# Editing an antibody against a DapH/DapD/GlmU-related protein

The target is a DapH/DapD/GlmU-related protein from the Terrabacteria group.

Target sequence: KDELIFEGYTKREPVIIEDRVWIGARCIILPGVTIGKGATVGAGAVVTKDVPPYTVVAGNPAKVVKYKLGNESQNYTQEKLKI

Starting antibody Fv, with heavy (HC) and light (LC) chains each numbered sequentially: VH: EVQLQQSGAELVKPGASVKLSCTASGFTLTKYYVHWVKQRPEKGLEWIGRIYPKYSYAKYDPKFQDKATITADTSSNTAYLQLSSLTSEDTAVYYCAGIYDPLDQYWGQGTTLTVSS VL: DIQMTQSPASLSASVGETVTITCRASGNEELVVAWYQQKQGKSPQLLVYNTFFLADGVPSRFSGSGSGTQYSLKINSLQPEDFGSYYCQHLYGPPLTFGGGTKLEIK

A model of the two together, with the target as the first chain:
Amino acid sequence: KDELIFEGYTKREPVIIEDRVWIGARCIILPGVTIGKGATVGAGAVVTKDVPPYTVVAGNPAKVVKYKLGNESQNYTQEKLKI
Amino acid sequence: EVQLQQSGAELVKPGASVKLSCTASGFTLTKYYVHWVKQRPEKGLEWIGRIYPKYSYAKYDPKFQDKATITADTSSNTAYLQLSSLTSEDTAVYYCAGIYDPLDQYWGQGTTLTVSS
Amino acid sequence: DIQMTQSPASLSASVGETVTITCRASGNEELVVAWYQQKQGKSPQLLVYNTFFLADGVPSRFSGSGSGTQYSLKINSLQPEDFGSYYCQHLYGPPLTFGGGTKLEIK
């Protein structure tokens, strides 16, 4: 909570955090960064670039360390096709 | 039907500006990032930038920062690409794409822009 | 900014053959790569996301791989419907840069 990016947010470069994101303790997320659906940000990471959906980033600067299969994306795609 | 419909072909003179549109029907554009992609004849795809319509927040490839302006009008469910100071290098097909995550994408049909004296 | 160098620029192959298209990144960071297919006169369509995973409805004869500076799309047992152009795109940006494309002709 107390290390949330909102204190670093200024008027024109929002931080956007999508659904199902997990953010570890004491992360720094720079203004203008988007953290995509289902991503994980490892504890202590310094995120300077957008984090693609369903990836895990860690470190300073944060880098992709793992790739996740989008199980929810598969379900969502099926529902979208039904519509 | 669910689709992104792009505005019609444009023939414009060098030095002018043009504003291309991309309208969603069957879904709400504000949940999606709207990307714009340029494709010149015999060239590949080039990412111009994207906008998150909910916050009117756009990001650009630096190559297009002084050429392109991306906006959105949430009340009309439409995103726009404005191109300024047109030259022959701007002659291309321009695609819009609404992307929420990789598996939830809609692409428009493309708009052909021709810049000719 | 990271540049993506895609090869080959064009490729001619027979139905049933296996082909591989590659993209090389200019940087030294681990990337996240997507692959798109574009049929003549149509919009691009996603084949592979997050380097490895197939989009819904994409036949299993397609596969993505790579790490570091080199990423590949492999198409096993080519079918007539596979002709068209293919593009890689890195997604750890912005910018979200495309490769130069590969035109695949089936003979």

Every structure and effect described here is a computer prediction, with nothing measured in a lab.

## 1. What do LC N50->L and LC P94->Y do together?

LC N50, in CDR-L2, hydrogen-bonds to the backbone of target P53 and Y54. LC P94, in CDR-L3, only grazes target D50.

Prediction: The effect is strongly negative, and the starting design remains the parent sequence. The model cannot place this mutant reliably. Leucine's side chain cannot make asparagine's hydrogen bonds, and tyrosine adds bulk, so either edit could be responsible.

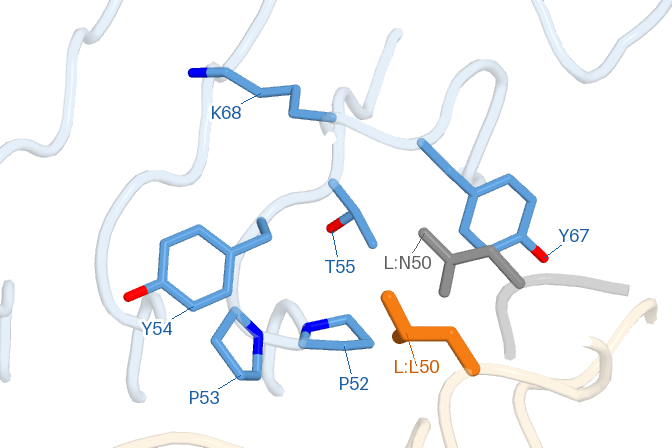
LC N50->L near target P52, P53, Y54, T55 and Y67, with the old side chain gray, the new one orange and target residues blue. Each close-up shows one of several predicted models, with close polar atoms joined by dashes; the text goes by what most predictions agree on, which may be fewer bonds.

## 2. What does a hydroxyl do in LC F52->Y?

LC F52, in CDR-L2, rests against target Y67.

Prediction: Computed binding is essentially unchanged, so the edit is not kept. Tyrosine still meets target Y67 and also reaches L81, while LC Y49 gains a hydrogen bond to the backbone of target G70. These extra contacts bring no clear benefit.

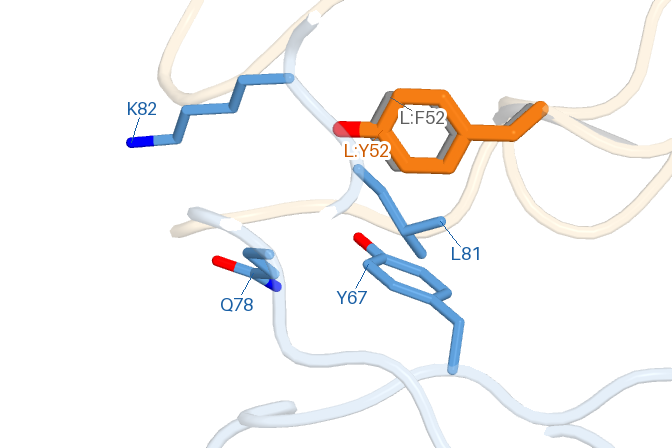
LC F52->Y near target Y67, Q78, L81 and K82, with the old binder laid onto the new pose.

## 3. How does HC Y57->P affect CDR-H2?

HC Y57 lies against target E13, P14 and G32, and hydrogen-bonds to the G32 backbone.

Prediction: This edit is predicted to weaken binding severely and is dropped. No dependable complex emerges. Proline removes the broad aromatic surface and restricts the backbone, so it may both cost contacts and reshape the loop.

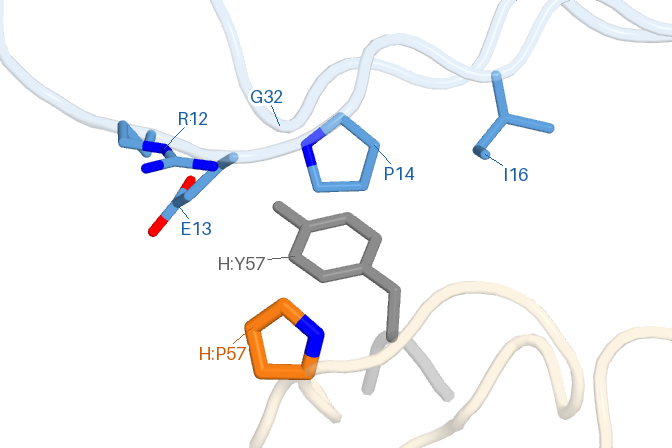
HC Y57->P beside target R12, E13, P14, I16 and G32.

## 4. What happens with the framework edit LC Y49->S?

LC Y49 sits just before CDR-L2 and brushes target L69 and G70.

Prediction: Computed binding goes down, and tyrosine stays. The mutant's placement is uncertain, and such light contacts hardly explain the loss. The ring may support the neighbouring loop in a way that small serine cannot.

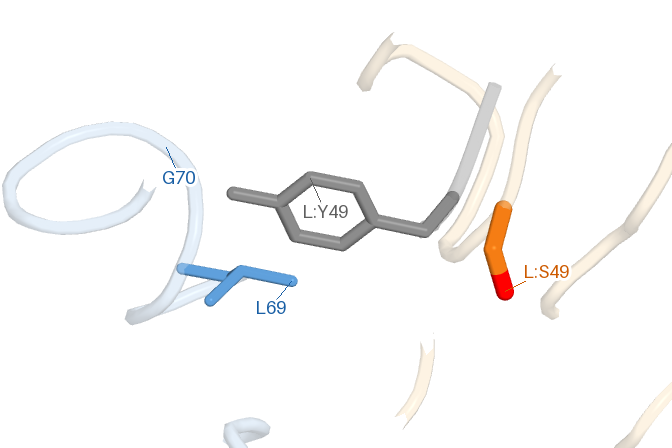
LC Y49->S beside target L69 and G70.

## 5. Does HC Y106->Q make a difference?

HC Y106 belongs to CDR-H3 and has no consistent contact with the target.

Prediction: The edit is predicted to impair binding and is left out. The model settles on no clear arrangement, and direct contacts offer no explanation. One possibility is that this tyrosine helps position CDR-H3.

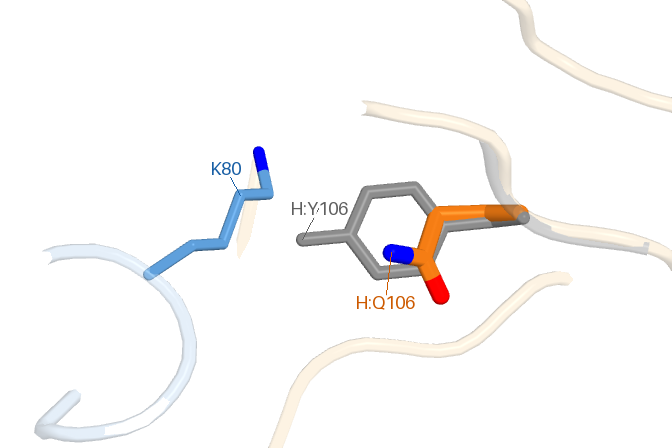
HC Y106->Q with target K80, the mutant laid onto the earlier design's pose.

## 6. What comes of removing a charge with HC D101->A?

HC D101, in CDR-H3, forms a salt bridge with target K37 and sits against P53.

Prediction: Computed binding goes up, and HC A101 enters the parent sequence. Alanine only skims target P53 and Y54. Elsewhere, new hydrogen bonds reach the target backbone, from LC Y49 to G70 and from LC N50 to K68. Perhaps stripping water from the aspartate costs more than its salt bridge repays, or the smaller residue lets the light chain settle better.

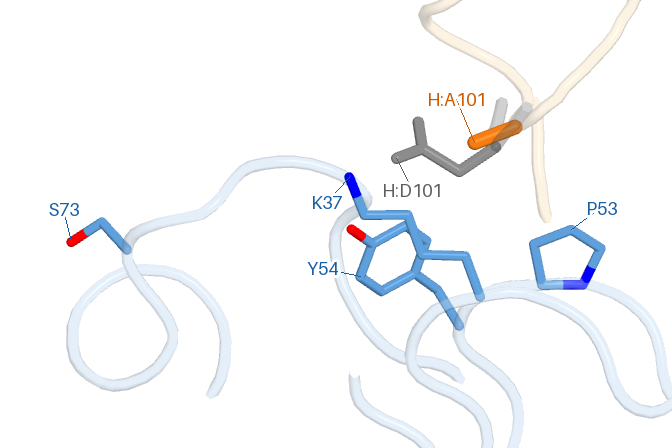
HC D101->A among target K37, P53, Y54 and S73.

## 7. What comes of adding a charge with HC Y100->D?

HC Y100, next door in CDR-H3, leans on target E18 and K37 and hydrogen-bonds to D19.

Prediction: Computed binding falls sharply, so tyrosine is retained. Aspartate makes a salt bridge with target K37 but also sits close to the negative E18. HC P102 gains contact with target Y54, while LC V32 loses target T55 and LC Y92 loses target V64. Repulsion and the missing ring probably outweigh the new salt bridge.

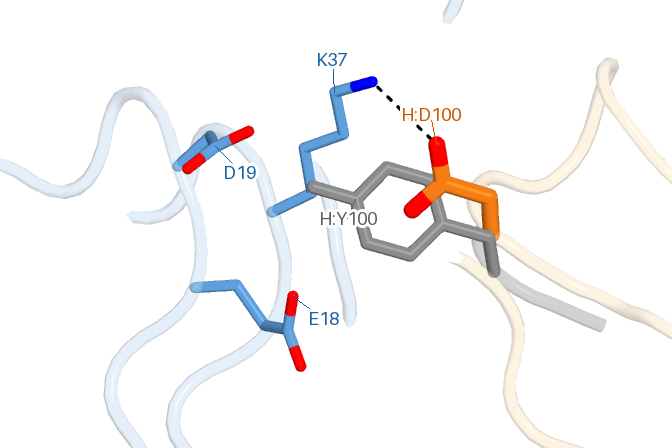
HC Y100->D beside target E18, D19 and K37.

## 8. How does LC F53->K fare?

LC F53, in CDR-L2, nestles against target Y67, K68, L69 and L81.

Prediction: The effect is large and negative, and the parent sequence stands. The mutant has no trustworthy docked structure. This largely hydrophobic patch likely suits a flat ring better than a flexible, charged chain, especially with the positive target K68 nearby.

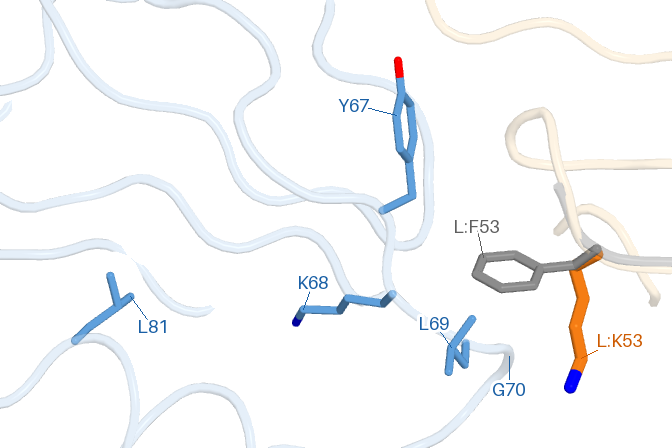
LC F53->K with target Y67, K68, L69, G70 and L81.

## 9. What follows from pairing HC Y57->I with LC Y92->R?

HC Y57 covers target E13, P14 and G32 and bonds to the G32 backbone. LC Y92, in CDR-L3, touches target K49, D50, P52 and V64 and hydrogen-bonds to the A62 backbone.

Prediction: The pair is predicted to weaken binding, and neither edit is kept. Isoleucine holds on to target P14 alone. Arginine retains target P52 and V64 and hydrogen-bonds to the backbone of D50 and A62. HC Y33 trades packing against target E18 for a hydrogen bond to T34. The smaller footprint at HC 57 is a plausible cause, though the edits are not separated.

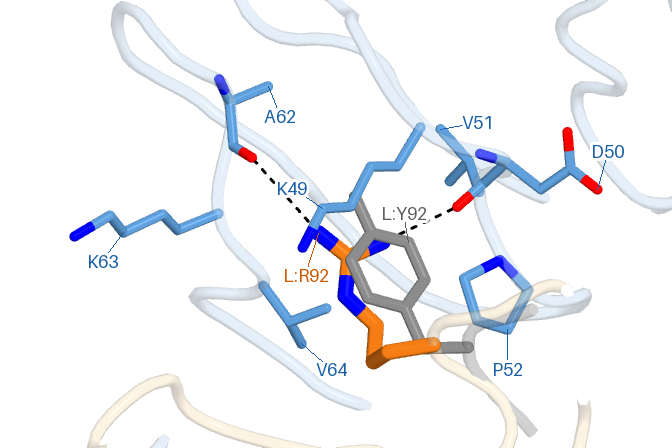
LC Y92->R among target K49, D50, P52, A62 and V64.

## 10. What about HC Y57->F with HC K59->R?

Both original CDR-H2 residues hydrogen-bond to the backbone of target G32. HC Y57 also lies across target E13 and P14, while HC K59 forms a salt bridge with target D50.

Prediction: Computed binding goes down, and both edits are set aside. Phenylalanine preserves the packing but lacks the hydrogen bond, and arginine merely grazes target G32, with no salt bridge. HC Y33 lets go of target E18 and bonds to T34, and LC V32 loses target T55. The lost polar contacts may explain the decline, but neither edit can be singled out.

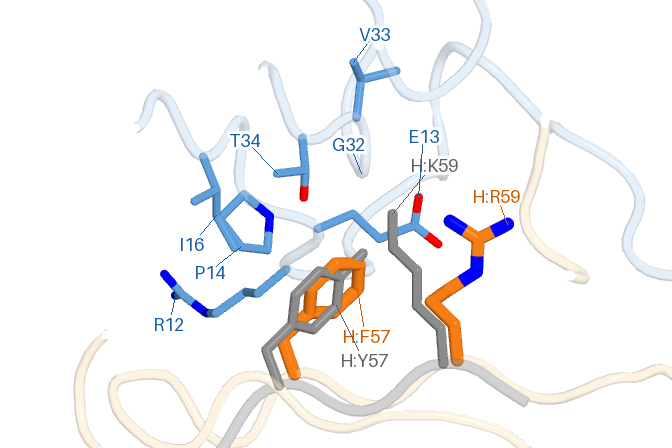
HC Y57->F and HC K59->R near target E13, P14, I16, G32 and T34.

## 11. What about HC Y33->H with HC Y52->Q?

HC Y33, in CDR-H1, touches target E18 and T34 and hydrogen-bonds to E18. HC Y52, in CDR-H2, rests on target I16.

Prediction: This mutant is predicted to strengthen binding greatly and becomes the parent sequence. Histidine keeps the bond to target E18, and glutamine adds hydrogen bonds to E18 and T34. HC Y100 gains a bond to the backbone of target D19, and HC A101 settles against target Y54. Smaller polar side chains appear to match this polar patch better, although the credit belongs to the pair.

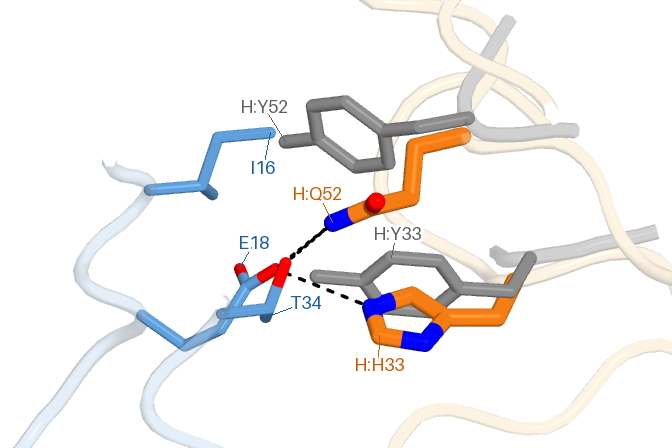
HC Y33->H and HC Y52->Q beside target I16, E18 and T34.

## 12. What does a different ring do in LC Y49->H?

In the current parent sequence, LC Y49 presses against target L69 and G70 and hydrogen-bonds to the G70 backbone.

Prediction: Computed binding drops steeply, and the edit is discarded. Histidine makes no lasting target contact. HC P102 picks up target Y54, but HC Y57 loses its packing against target G32, and HC Y100 loses target E18 and the D19 backbone bond. Tyrosine's reach seems to matter, since histidine and serine are both shorter.

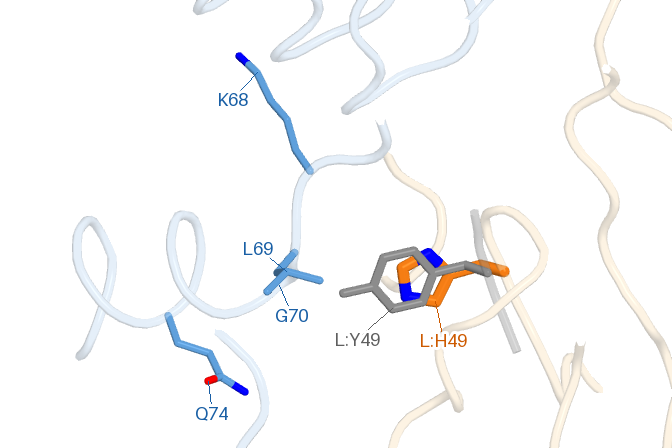
LC Y49->H near target K68, L69, G70 and Q74.

## 13. What does LC N50->L do on its own?

LC N50 now hydrogen-bonds to the backbone of target P53, Y54 and K68, and touches Y67.

Prediction: The edit is predicted to impair binding greatly, so asparagine stays. Leucine keeps only the contact with target Y67. HC Y100 again loses target E18 and the D19 backbone bond, and HC L103 loses target G70, though HC P102 gains target Y54. Leucine probably leaves the target's backbone groups covered but without hydrogen-bond partners, which could also contribute in mutant 1.

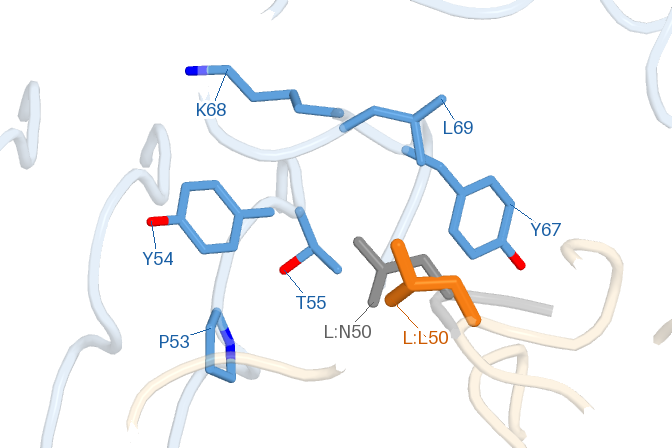
LC N50->L among target P53, Y54, T55, Y67, K68 and L69.

## 14. How do LC F53->Q and LC Y92->E combine?

LC F53 lies on target Y67, K68 and L69. LC Y92 meets target K49, P52 and V64 and bonds to the A62 backbone.

Prediction: The effect is strongly negative, and neither edit carries forward. No reliable complex is available to inspect. Losing the LC F53 ring would fit mutant 8, but glutamate near target D50 could also be unfavorable.

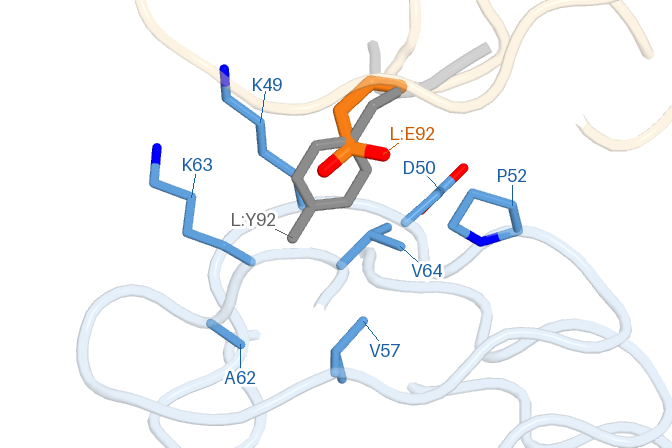
LC Y92->E near target K49, D50, P52, A62, K63 and V64.

## 15. What changes with LC Y92->N?

This edit replaces only the CDR-L3 tyrosine that contacts target K49, P52, V64 and the A62 backbone.

Prediction: Asparagine is predicted to improve binding and joins the parent sequence. It makes just a glancing contact with target V64. Neighbouring LC L91 now packs against target P52, while LC E30 loses a hydrogen bond to target Y67. The contacts do not clearly explain the gain, though a smaller, neutral residue may let the loop fit more comfortably.

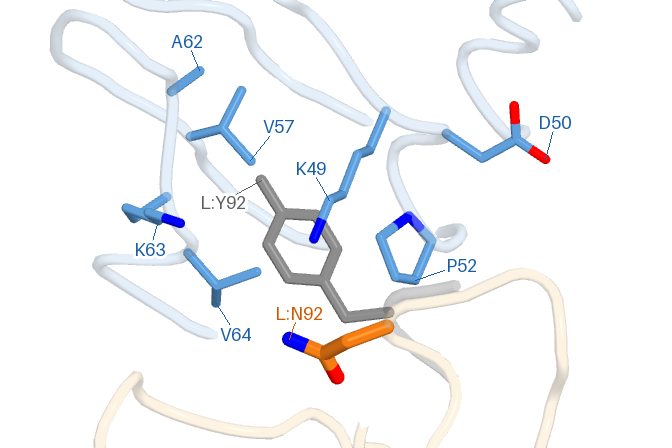
LC Y92->N near target K49, D50, P52, A62, K63 and V64.

## 16. How does an aliphatic side chain behave in LC F52->L?

LC F52 still rests against target Y67.

Prediction: The effect is about neutral, and the parent sequence keeps phenylalanine. Leucine also packs against target Y67, which gains hydrogen bonds from LC E30 and LC T51. Together with mutant 2, this suggests that several sizeable, mostly hydrophobic side chains can serve here.

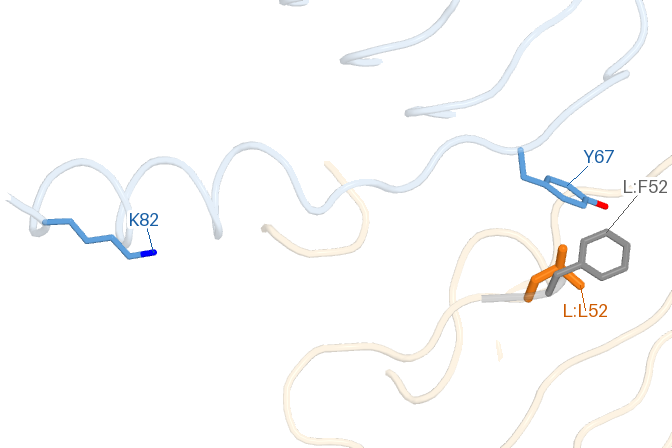
LC F52->L beside target Y67 and K82.

## 17. What is the effect of HC Y57->K?

HC Y57 now spans target R12, P14, I16 and G32, and hydrogen-bonds to the G32 backbone.

Prediction: Computed binding goes down by a wide margin, so tyrosine remains. Lysine bonds to the backbone of target P14 and G32 and packs against I16 and G32, but no longer against R12 or P14. A narrow, flexible chain is probably a poor substitute for the ring, and its charge may sit badly near target R12.

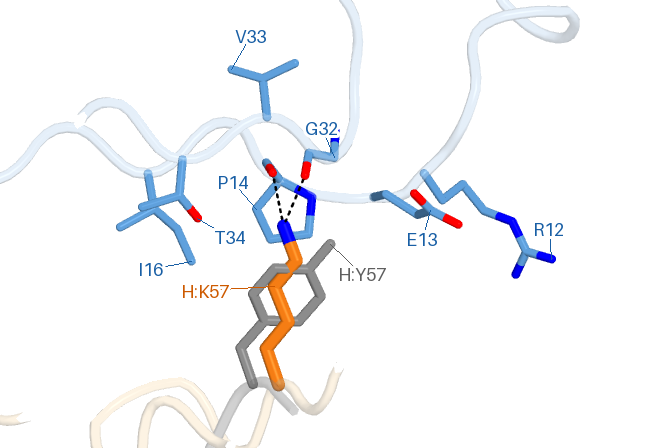
HC Y57->K with target R12, E13, P14, I16 and G32.

## 18. What do HC R50->F and LC F53->G do together?

HC R50, in CDR-H2, forms a salt bridge with target D50. LC F53 covers target Y67, K68 and L69.

Prediction: The pair is predicted to weaken binding drastically and is not adopted. The model finds no convincing way to dock it. One edit removes a charge partner and the other an entire packing side chain, so either or both could account for the loss.

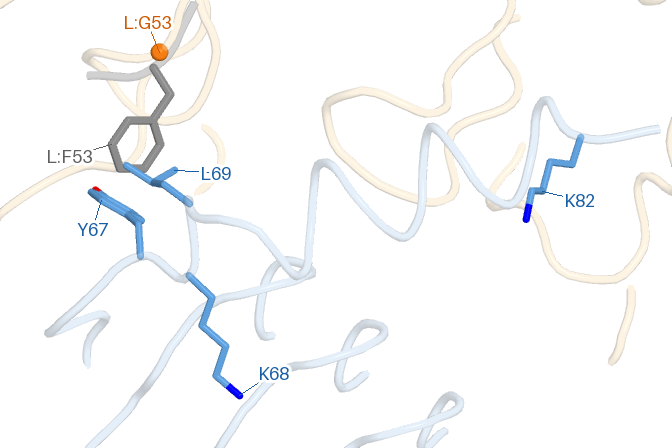
LC F53->G near target Y67, K68, L69 and K82.

## What does this target want from a binder?

The best design is mutant 15, which carries HC Y33->H, HC Y52->Q, HC D101->A and LC Y92->N. Its predicted binding is far better than that of the starting design, and its interface is modelled with confidence.

Final sequence: VH: EVQLQQSGAELVKPGASVKLSCTASGFTLTKYHVHWVKQRPEKGLEWIGRIQPKYSYAKYDPKFQDKATITADTSSNTAYLQLSSLTSEDTAVYYCAGIYAPLDQYWGQGTTLTVSS VL: DIQMTQSPASLSASVGETVTITCRASGNEELVVAWYQQKQGKSPQLLVYNTFFLADGVPSRFSGSGSGTQYSLKINSLQPEDFGSYYCQHLNGPPLTFGGGTKLEIK

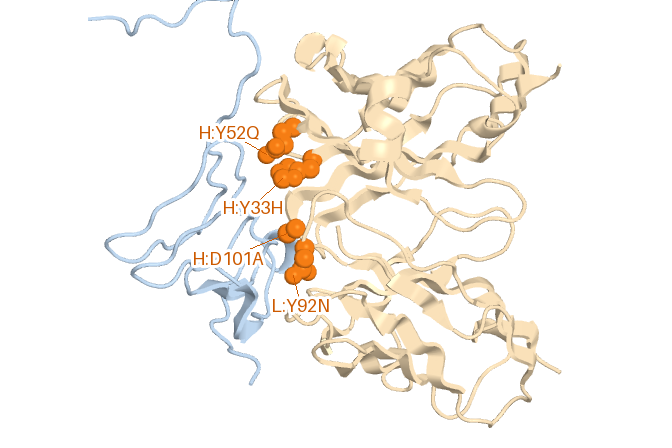
The whole final complex, with the target pale blue, the binder pale orange and side chains that differ from the start as orange spheres.

On the heavy chain, the predictions favor compact hydrogen-bonding residues facing target E18 and T34, supplied jointly by HC H33 and HC Q52. They favor tyrosine where packing and hydrogen bonding go together: HC Y57 at target P14 and G32, and HC Y100 at target E18, D19 and K37. Small, neutral alanine is preferred to aspartate at HC 101. The positive HC R50 and HC K59 pair with target D50, though neither is tested alone.

On the light chain, the predictions favor LC Y49 and LC F53 as rings along target Y67 to G70, with the amide of LC N50 bonding to the target backbone. LC V32 and LC L91 provide hydrophobic cover for target P52. LC 92 does better with asparagine than tyrosine, while LC 52 accepts phenylalanine, tyrosine or leucine.

The predictions disfavor an acid at HC 100, leucine at LC 50, shorter side chains at LC 49, and removing the ring at HC 57, LC 53 or even the non-contacting HC 106. They also caution against judging by a single contact: at target K37, losing a salt bridge accompanies a predicted gain, and making one accompanies a large predicted loss.